Substitutions in a nanobody designed against plastocyanin

The surface that this nanobody covers on plastocyanin, a copper-containing electron carrier from the fern Dryopteris crassirhizoma, is made of loops that mix nonpolar side chains with polar and acidic ones. Every structure described here is computed, as is every change in binding, which reflects how a predictive model rates each variant's interface.

Target sequence: AKVEVGDEVGNFKFYPDSITVSAGEAVEFTLVGETGHNIVFDIPAGAPGTVASELKAASMDENDLLSEDEPSFKAKVSTPGTYTFYCTPHKSANMKGTLTVK

Starting nanobody: EVQLVESGGGLVQPGGSLRLSCTASGMDLTLHFTGWYRQAPGNQRELAATIDPEGTTFYADSVKGRFTISRDKNTVYLQMNSLKPEDTAVYYCHLAVAIGEGKYVQYWGQGTQVTVSS

In silico complex, binder last:
Amino acid sequence: AKVEVGDEVGNFKFYPDSITVSAGEAVEFTLVGETGHNIVFDIPAGAPGTVASELKAASMDENDLLSEDEPSFKAKVSTPGTYTFYCTPHKSANMKGTLTVK
Amino acid sequence: EVQLVESGGGLVQPGGSLRLSCTASGMDLTLHFTGWYRQAPGNQRELAATIDPEGTTFYADSVKGRFTISRDKNTVYLQMNSLKPEDTAVYYCHLAVAIGEGKYVQYWGQGTQVTVSS
Repeated sequence: AKVEVGDEVGNFKFYPDSITVSAGEAVEFTLVGETGHNIVFDIPAGAPGTVASELKAASMDENDLLSEDEPSFKAKVSTPGTYTFYCTPHKSANMKGTLTVK
Repeated sequence: EVQLVESGGGLVQPGGSLRLSCTASGMDLTLHFTGWYRQAPGNQRELAATIDPEGTTFYADSVKGRFTISRDKNTVYLQMNSLKPEDTAVYYCHLAVAIGEGKYVQYWGQGTQVTVSS
């Protein structure tokens, strides 16, 4: 699956912002435009440690950003469920999405 | 029309400090996303720091702990401490104004040169 992160005009959005994949299927996030963005998964309250670790591994560091030199980031989540992700600098602008793993 | 004017750049020795300012006409900066980007020779423009309408700050790894973004109604600042030669770049003030449904209009300053060299 592929997701564009931002756009050429500078909107704070993921395209698409809702993705459904099979367990372990990669989601490739690719930066568009010059506005800095990242991808970080929310860890649900009460999530098992294995799921929390999986979501953390599927996330960029909170202070890391996609760049022209590294414009893409691949995430994989194997545990079925519905998970949310966001862009750290633009979280208050509601720059978020949903990953459903079947 | 919104105009962004940067100032405060210059030449400084490694380990030194500079404070950048960016003034905006006709705009309350506390209501919008404001930030600083930088572009070193031969590189792409990259985000260094932002502050959102709630006052929450973000710093890229390369500057975290050394740079501090702040603002008031008409000015956004970047305090740069412990400067390194790799911080040499043109620094651009950035403003993103919400127009609804996650869409933003972007404004950029003309840039101010920061040179860190002995």

Residues are numbered sequentially along each chain, without an antibody numbering scheme. Initially, the binder's F33 in CDR1 rests on target F12, H90 and A93, while F58 in CDR2 lies against target N63, L65, T88 and P89. CDR3 follows target G10 to F12, and the framework reaches target E34 to G36, N63, L65 and E68. Each step makes substitutions in the binder and is compared with the parent sequence, the best design up to that point.

1. Together, F33->Y, T50->S and Y104->F are predicted to impair binding severely. In the parent, F33 and CDR3 residue Y104 both meet target F12 and A93, and T50 in CDR2 grazes target P89. Each substitution looks conservative, yet the variant cannot be placed reliably on the target and the cause cannot be singled out. All are discarded.

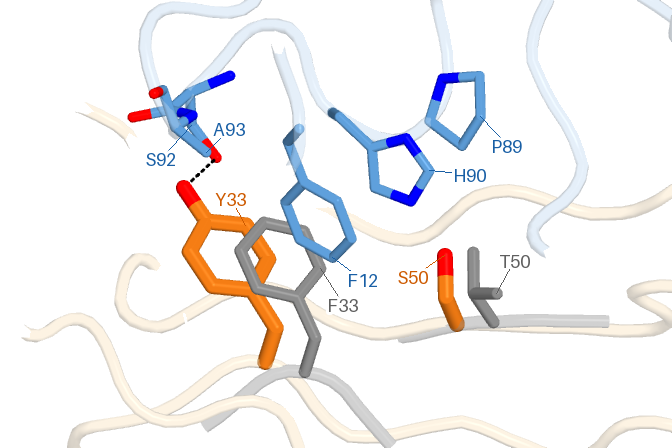
F33->Y and T50->S beside target F12, P89, H90 and A93, with old side chains gray, new ones orange and target residues blue. The close-ups each come from a single predicted structure, whose polar contacts are dashed; the text goes by what most predictions agree on, which may be fewer bonds.

2. F58->N is predicted to impair binding greatly, and the parent stands. The phenylalanine spans target N63, L65, T88 and P89, whereas the asparagine variant has no dependable bound arrangement. A small polar amide is probably a poor cover for the leucine and proline of this patch.

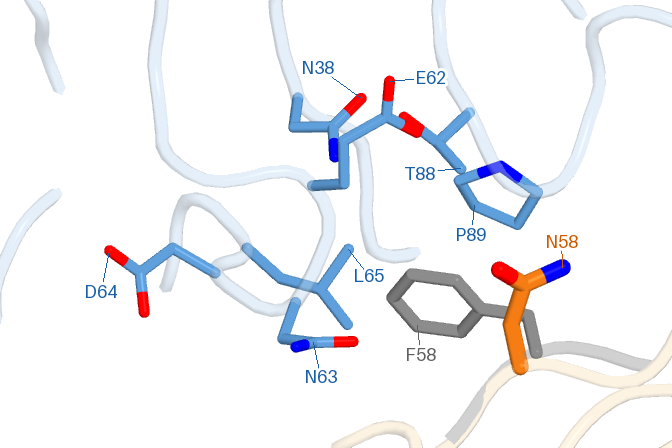
F58->N with target N63, L65, T88 and P89.

3. A large predicted impairment also follows F58->L, which is dropped. Leucine is nonpolar, but again the model finds no convincing complex. This suggests that the patch around target L65 and P89 needs the breadth or flatness of a ring as well as hydrophobicity.

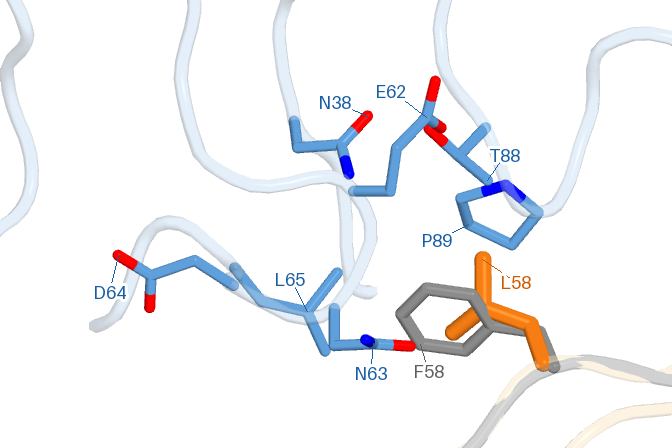
F58->L, laid onto the parent's pose, near target N63, L65, T88 and P89.

4. Y104->M is predicted to improve binding and enters the parent sequence. The backbone hydrogen bond to target N11 survives, and the side chain moves from target F12 and A93 to N11 and F12. Flexible methionine may follow this loop more closely than a rigid ring does. Elsewhere, binder L47 loses contact with target G36.

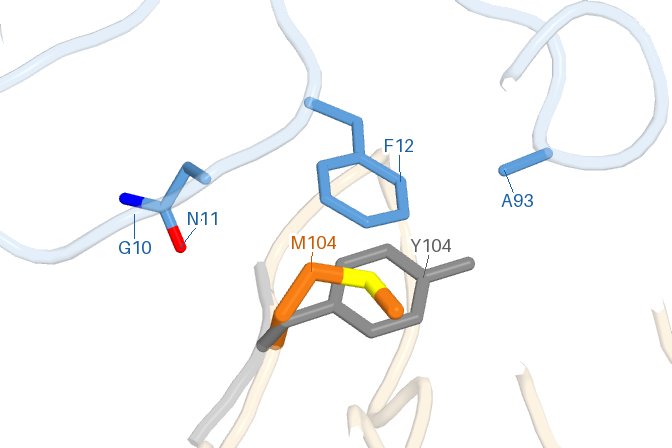
Y104->M with target G10, N11, F12 and A93.

5. Combining K103->G, M104->Y and V105->Q in CDR3 is predicted to impair binding, so none is kept. Glycine only brushes target N11, which the lysine lay against, tyrosine resumes its former contacts, and position 105 has no steady partner either way. Binder G102 also loses its backbone hydrogen bond to target F12. Undoing step 4 plausibly contributes, though a looser loop could too.

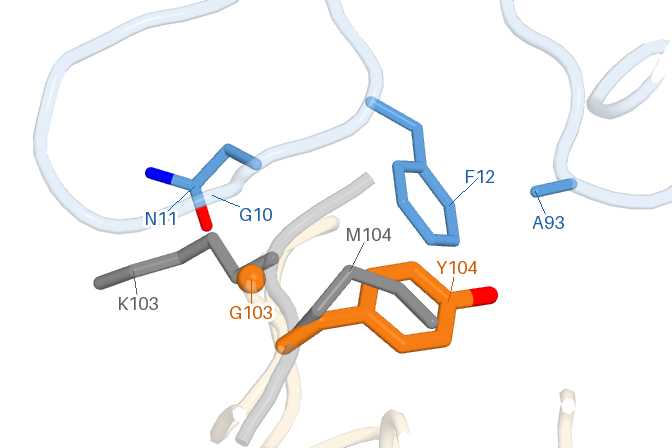
M104->Y and K103->G near target N11, F12 and A93.

6. With F33->N, predicted binding is greatly impaired, and the parent is retained. Asparagine still reaches target F12 but gives up H90 and A93. It seems too small and polar to replace a ring among these residues.

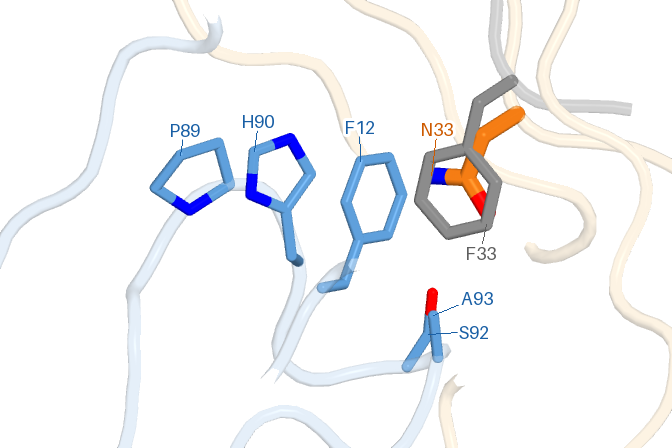
F33->N with target F12, H90 and A93.

7. Q106->N in CDR3 is predicted to improve binding and joins M104 in the parent sequence. Glutamine hydrogen-bonds to the backbone of target G10; asparagine keeps that bond and adds the backbone of V9. The amide, held one carbon closer to the main chain, appears better placed for this loop. Binder F33 also gains contact with target S92.

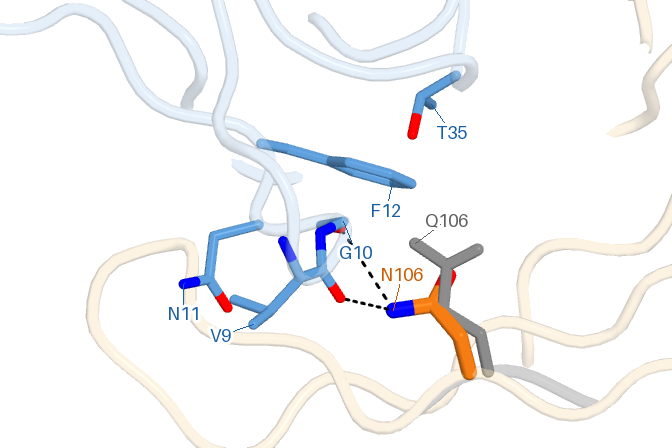
Q106->N beside target V9, G10 and N11.

8. F33->I is predicted to impair binding and is set aside. Isoleucine keeps target F12 and H90 but loses S92 and A93, and gains elsewhere, including binder L47 against target P89, do not compensate. The penalty is milder than in step 6, consistent with nonpolar bulk replacing part of what the ring supplies.

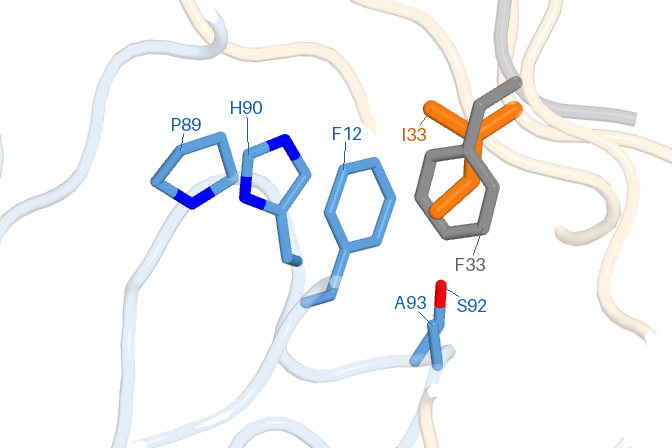
F33->I with target F12, H90, S92 and A93.

9. The set F33->Y, T50->N and A96->S is predicted to impair binding sharply and is rejected. Tyrosine hydrogen-bonds to target S92 and the backbone of A93 but leaves H90. Position 50 still only skims target P89, and CDR3 position 96 still meets target F12. Binder Y37 loses its bond to the backbone of target T35. Added polarity near target F12 may cost more than the new bonds repay, although no substitution is isolated.

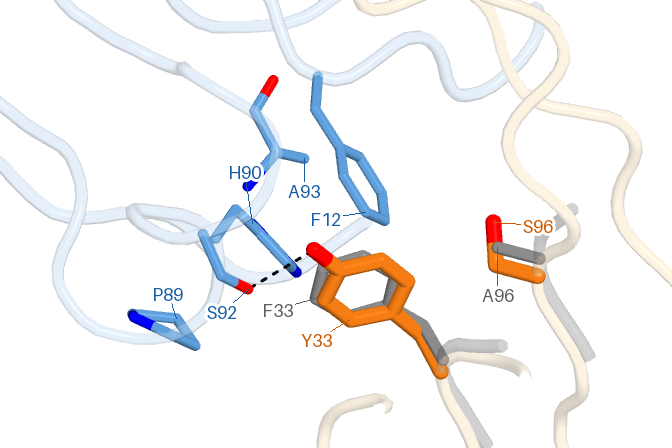
F33->Y and A96->S near target F12, H90, S92 and A93.

10. Y59->L in CDR2 leaves predicted binding essentially unchanged and is not adopted. Tyrosine has only marginal contact with target N63, and leucine has no consistent partner, so this side chain seems to matter little. Binder D61 stops resting against target N63 without evident cost.

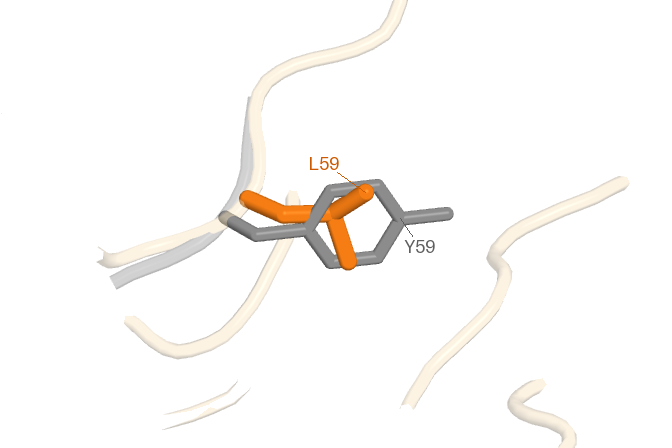
Y59->L, with no target residue close enough to be drawn.

11. For F33->S, the prediction is a severe impairment of binding, and the parent stays. The ring's contacts with target F12, H90, S92 and A93 give way to an uncertain placement of the whole binder. Like asparagine, serine presumably offers too little nonpolar surface.

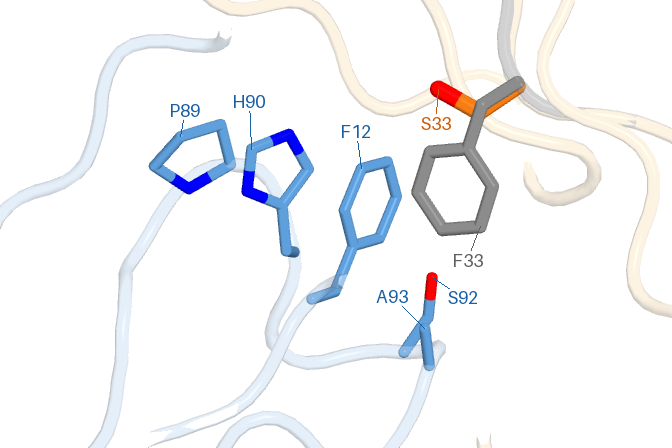
F33->S, laid onto the parent's pose, near target F12, H90, S92 and A93.

12. Introducing D52->Y, F58->K and A96->I is predicted to impair binding heavily; none is carried forward. No reliable complex emerges. The variant removes the CDR2 aspartate that hydrogen-bonds to target S92, puts a charge at the L65 and P89 patch, and adds bulk beside target F12. Steps 2 and 3 suggest that losing binder F58 could suffice.

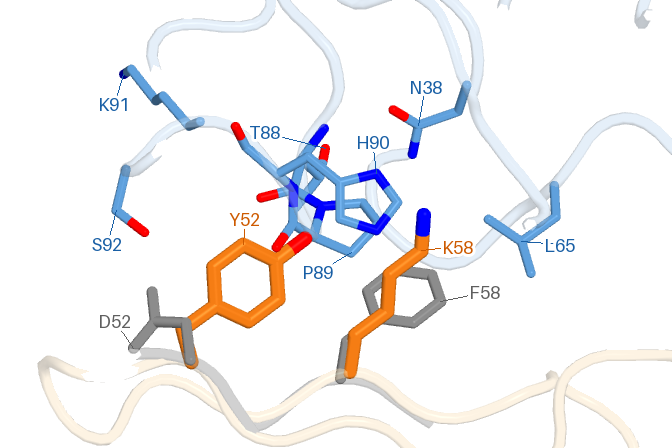
F58->K and D52->Y, laid onto the parent's pose, near target L65, P89 and S92.

13. E101->P, G102->T and K103->Y together bring a large predicted impairment and are discarded. In the parent, E101 and K103 lie at the fringe of target K13 and N11, respectively, while G102 bonds backbone to backbone with target F12. The variant has no trustworthy placement. Proline and branched threonine may restrict the turn that presents this backbone.

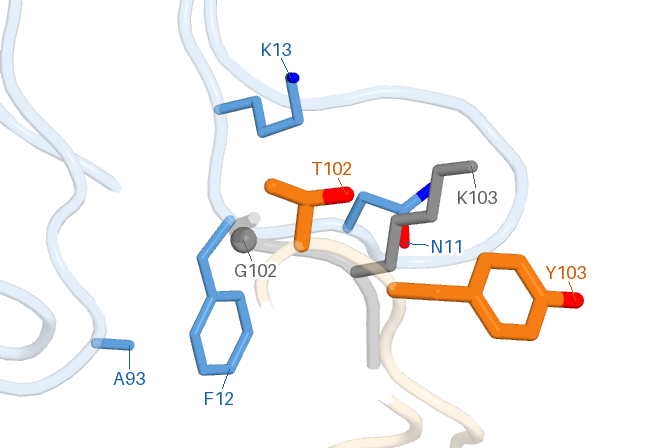
G102->T and K103->Y near target N11, F12 and K13.

14. T50->Y is predicted to impair binding, leaving the parent in place. Threonine hardly reaches target P89, whereas tyrosine lies against target H90, which binder F33 now loses. The added ring apparently competes with F33 for the same surface.

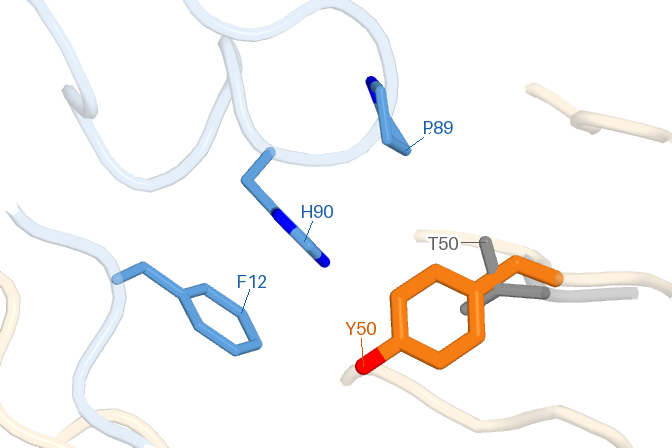
T50->Y with target F12, P89 and H90.

15. Tried on the current parent, F58->L is again predicted to impair binding greatly and is dropped. This time a complex is modelled, with leucine touching target L65, T88 and P89 but missing N63. Binder D61 and K64 also lose or rearrange contacts with that asparagine, and binder Y37 loses its bond to target T35. The full ring may therefore help seat the neighbouring framework.

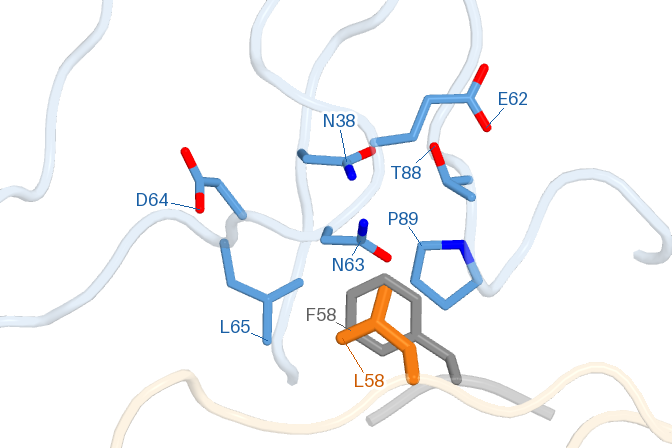
F58->L with target N63, L65, T88 and P89.

16. Y59->L, I99->V and K103->D are jointly predicted to improve binding, and all enter the parent sequence. Where lysine only skirted target N11, aspartate forms a salt bridge with target K13. L59 makes a backbone hydrogen bond to target N63, while CDR3 position 99 remains without a steady contact. Binder Y37 shifts its bond from target T35 to G36, L47 gains target G36 and P89, and D61 no longer sits close to the like-charged target D64. Since Y59->L alone is neutral, the salt bridge is an attractive explanation, but it is not tested separately.

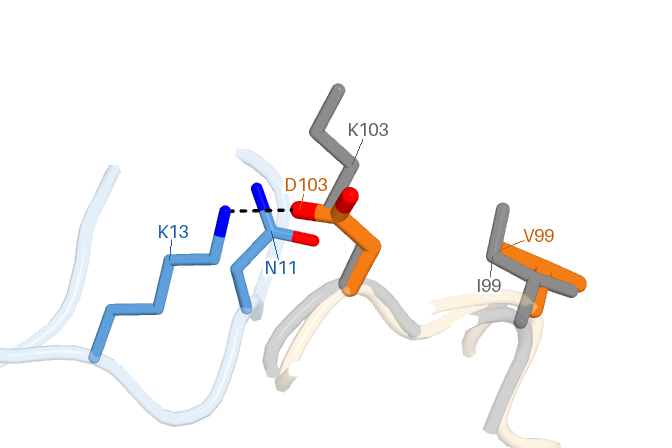
K103->D and I99->V with target N11 and K13.

17. F58->I, G102->L and D103->F are predicted to impair binding drastically and are not retained. The model cannot settle on a complex. The variant sacrifices the ring over target L65 and P89, the glycine bonded to target F12 and the salt bridge to target K13, and any of these losses could contribute.

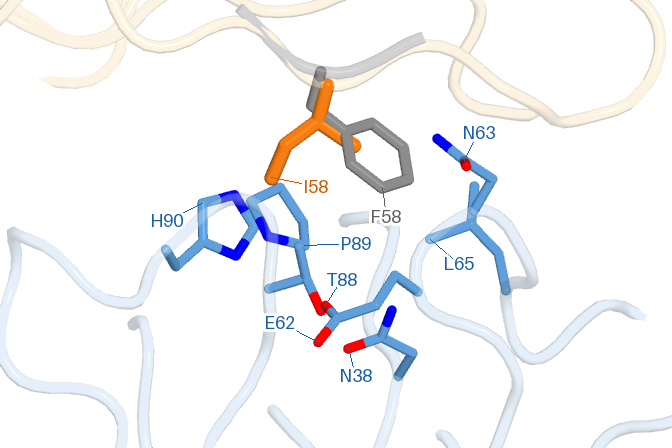
F58->I, laid onto the parent's pose, near target N63, L65, T88 and P89.

The best design is that of step 16, carrying Y59->L, I99->V, K103->D, Y104->M and Q106->N. It is predicted to bind far better than the starting nanobody, with a confidently modelled interface.

Final sequence: EVQLVESGGGLVQPGGSLRLSCTASGMDLTLHFTGWYRQAPGNQRELAATIDPEGTTFLADSVKGRFTISRDKNTVYLQMNSLKPEDTAVYYCHLAVAVGEGDMVNYWGQGTQVTVSS

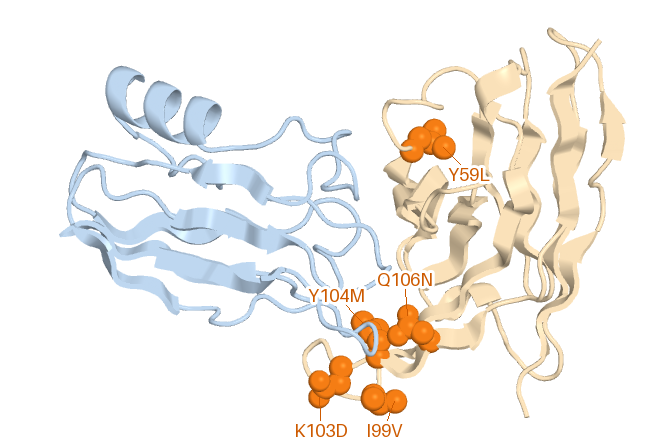
The final complex, with the target pale blue, the binder pale orange and side chains that differ from the start as orange spheres.

For this target, the predictions favor phenylalanine at binder position 33, against target F12, H90 and A93, and at position 58, across target N63, L65, T88 and P89. Along the target's V9 to K13 loop, they favor methionine at binder position 104 and the short amide of asparagine at 106. Glycine at 102 and aspartate at 103 also appear suitable, though both are judged only in combinations. Binder D52 and the framework's Y37, R45, L47, D61 and K64 supply further contacts whose individual importance is untested. The changes to avoid are smaller or more polar replacements for either phenylalanine, a bulky ring at position 50 and, less certainly, substitutions that constrain the CDR3 turn.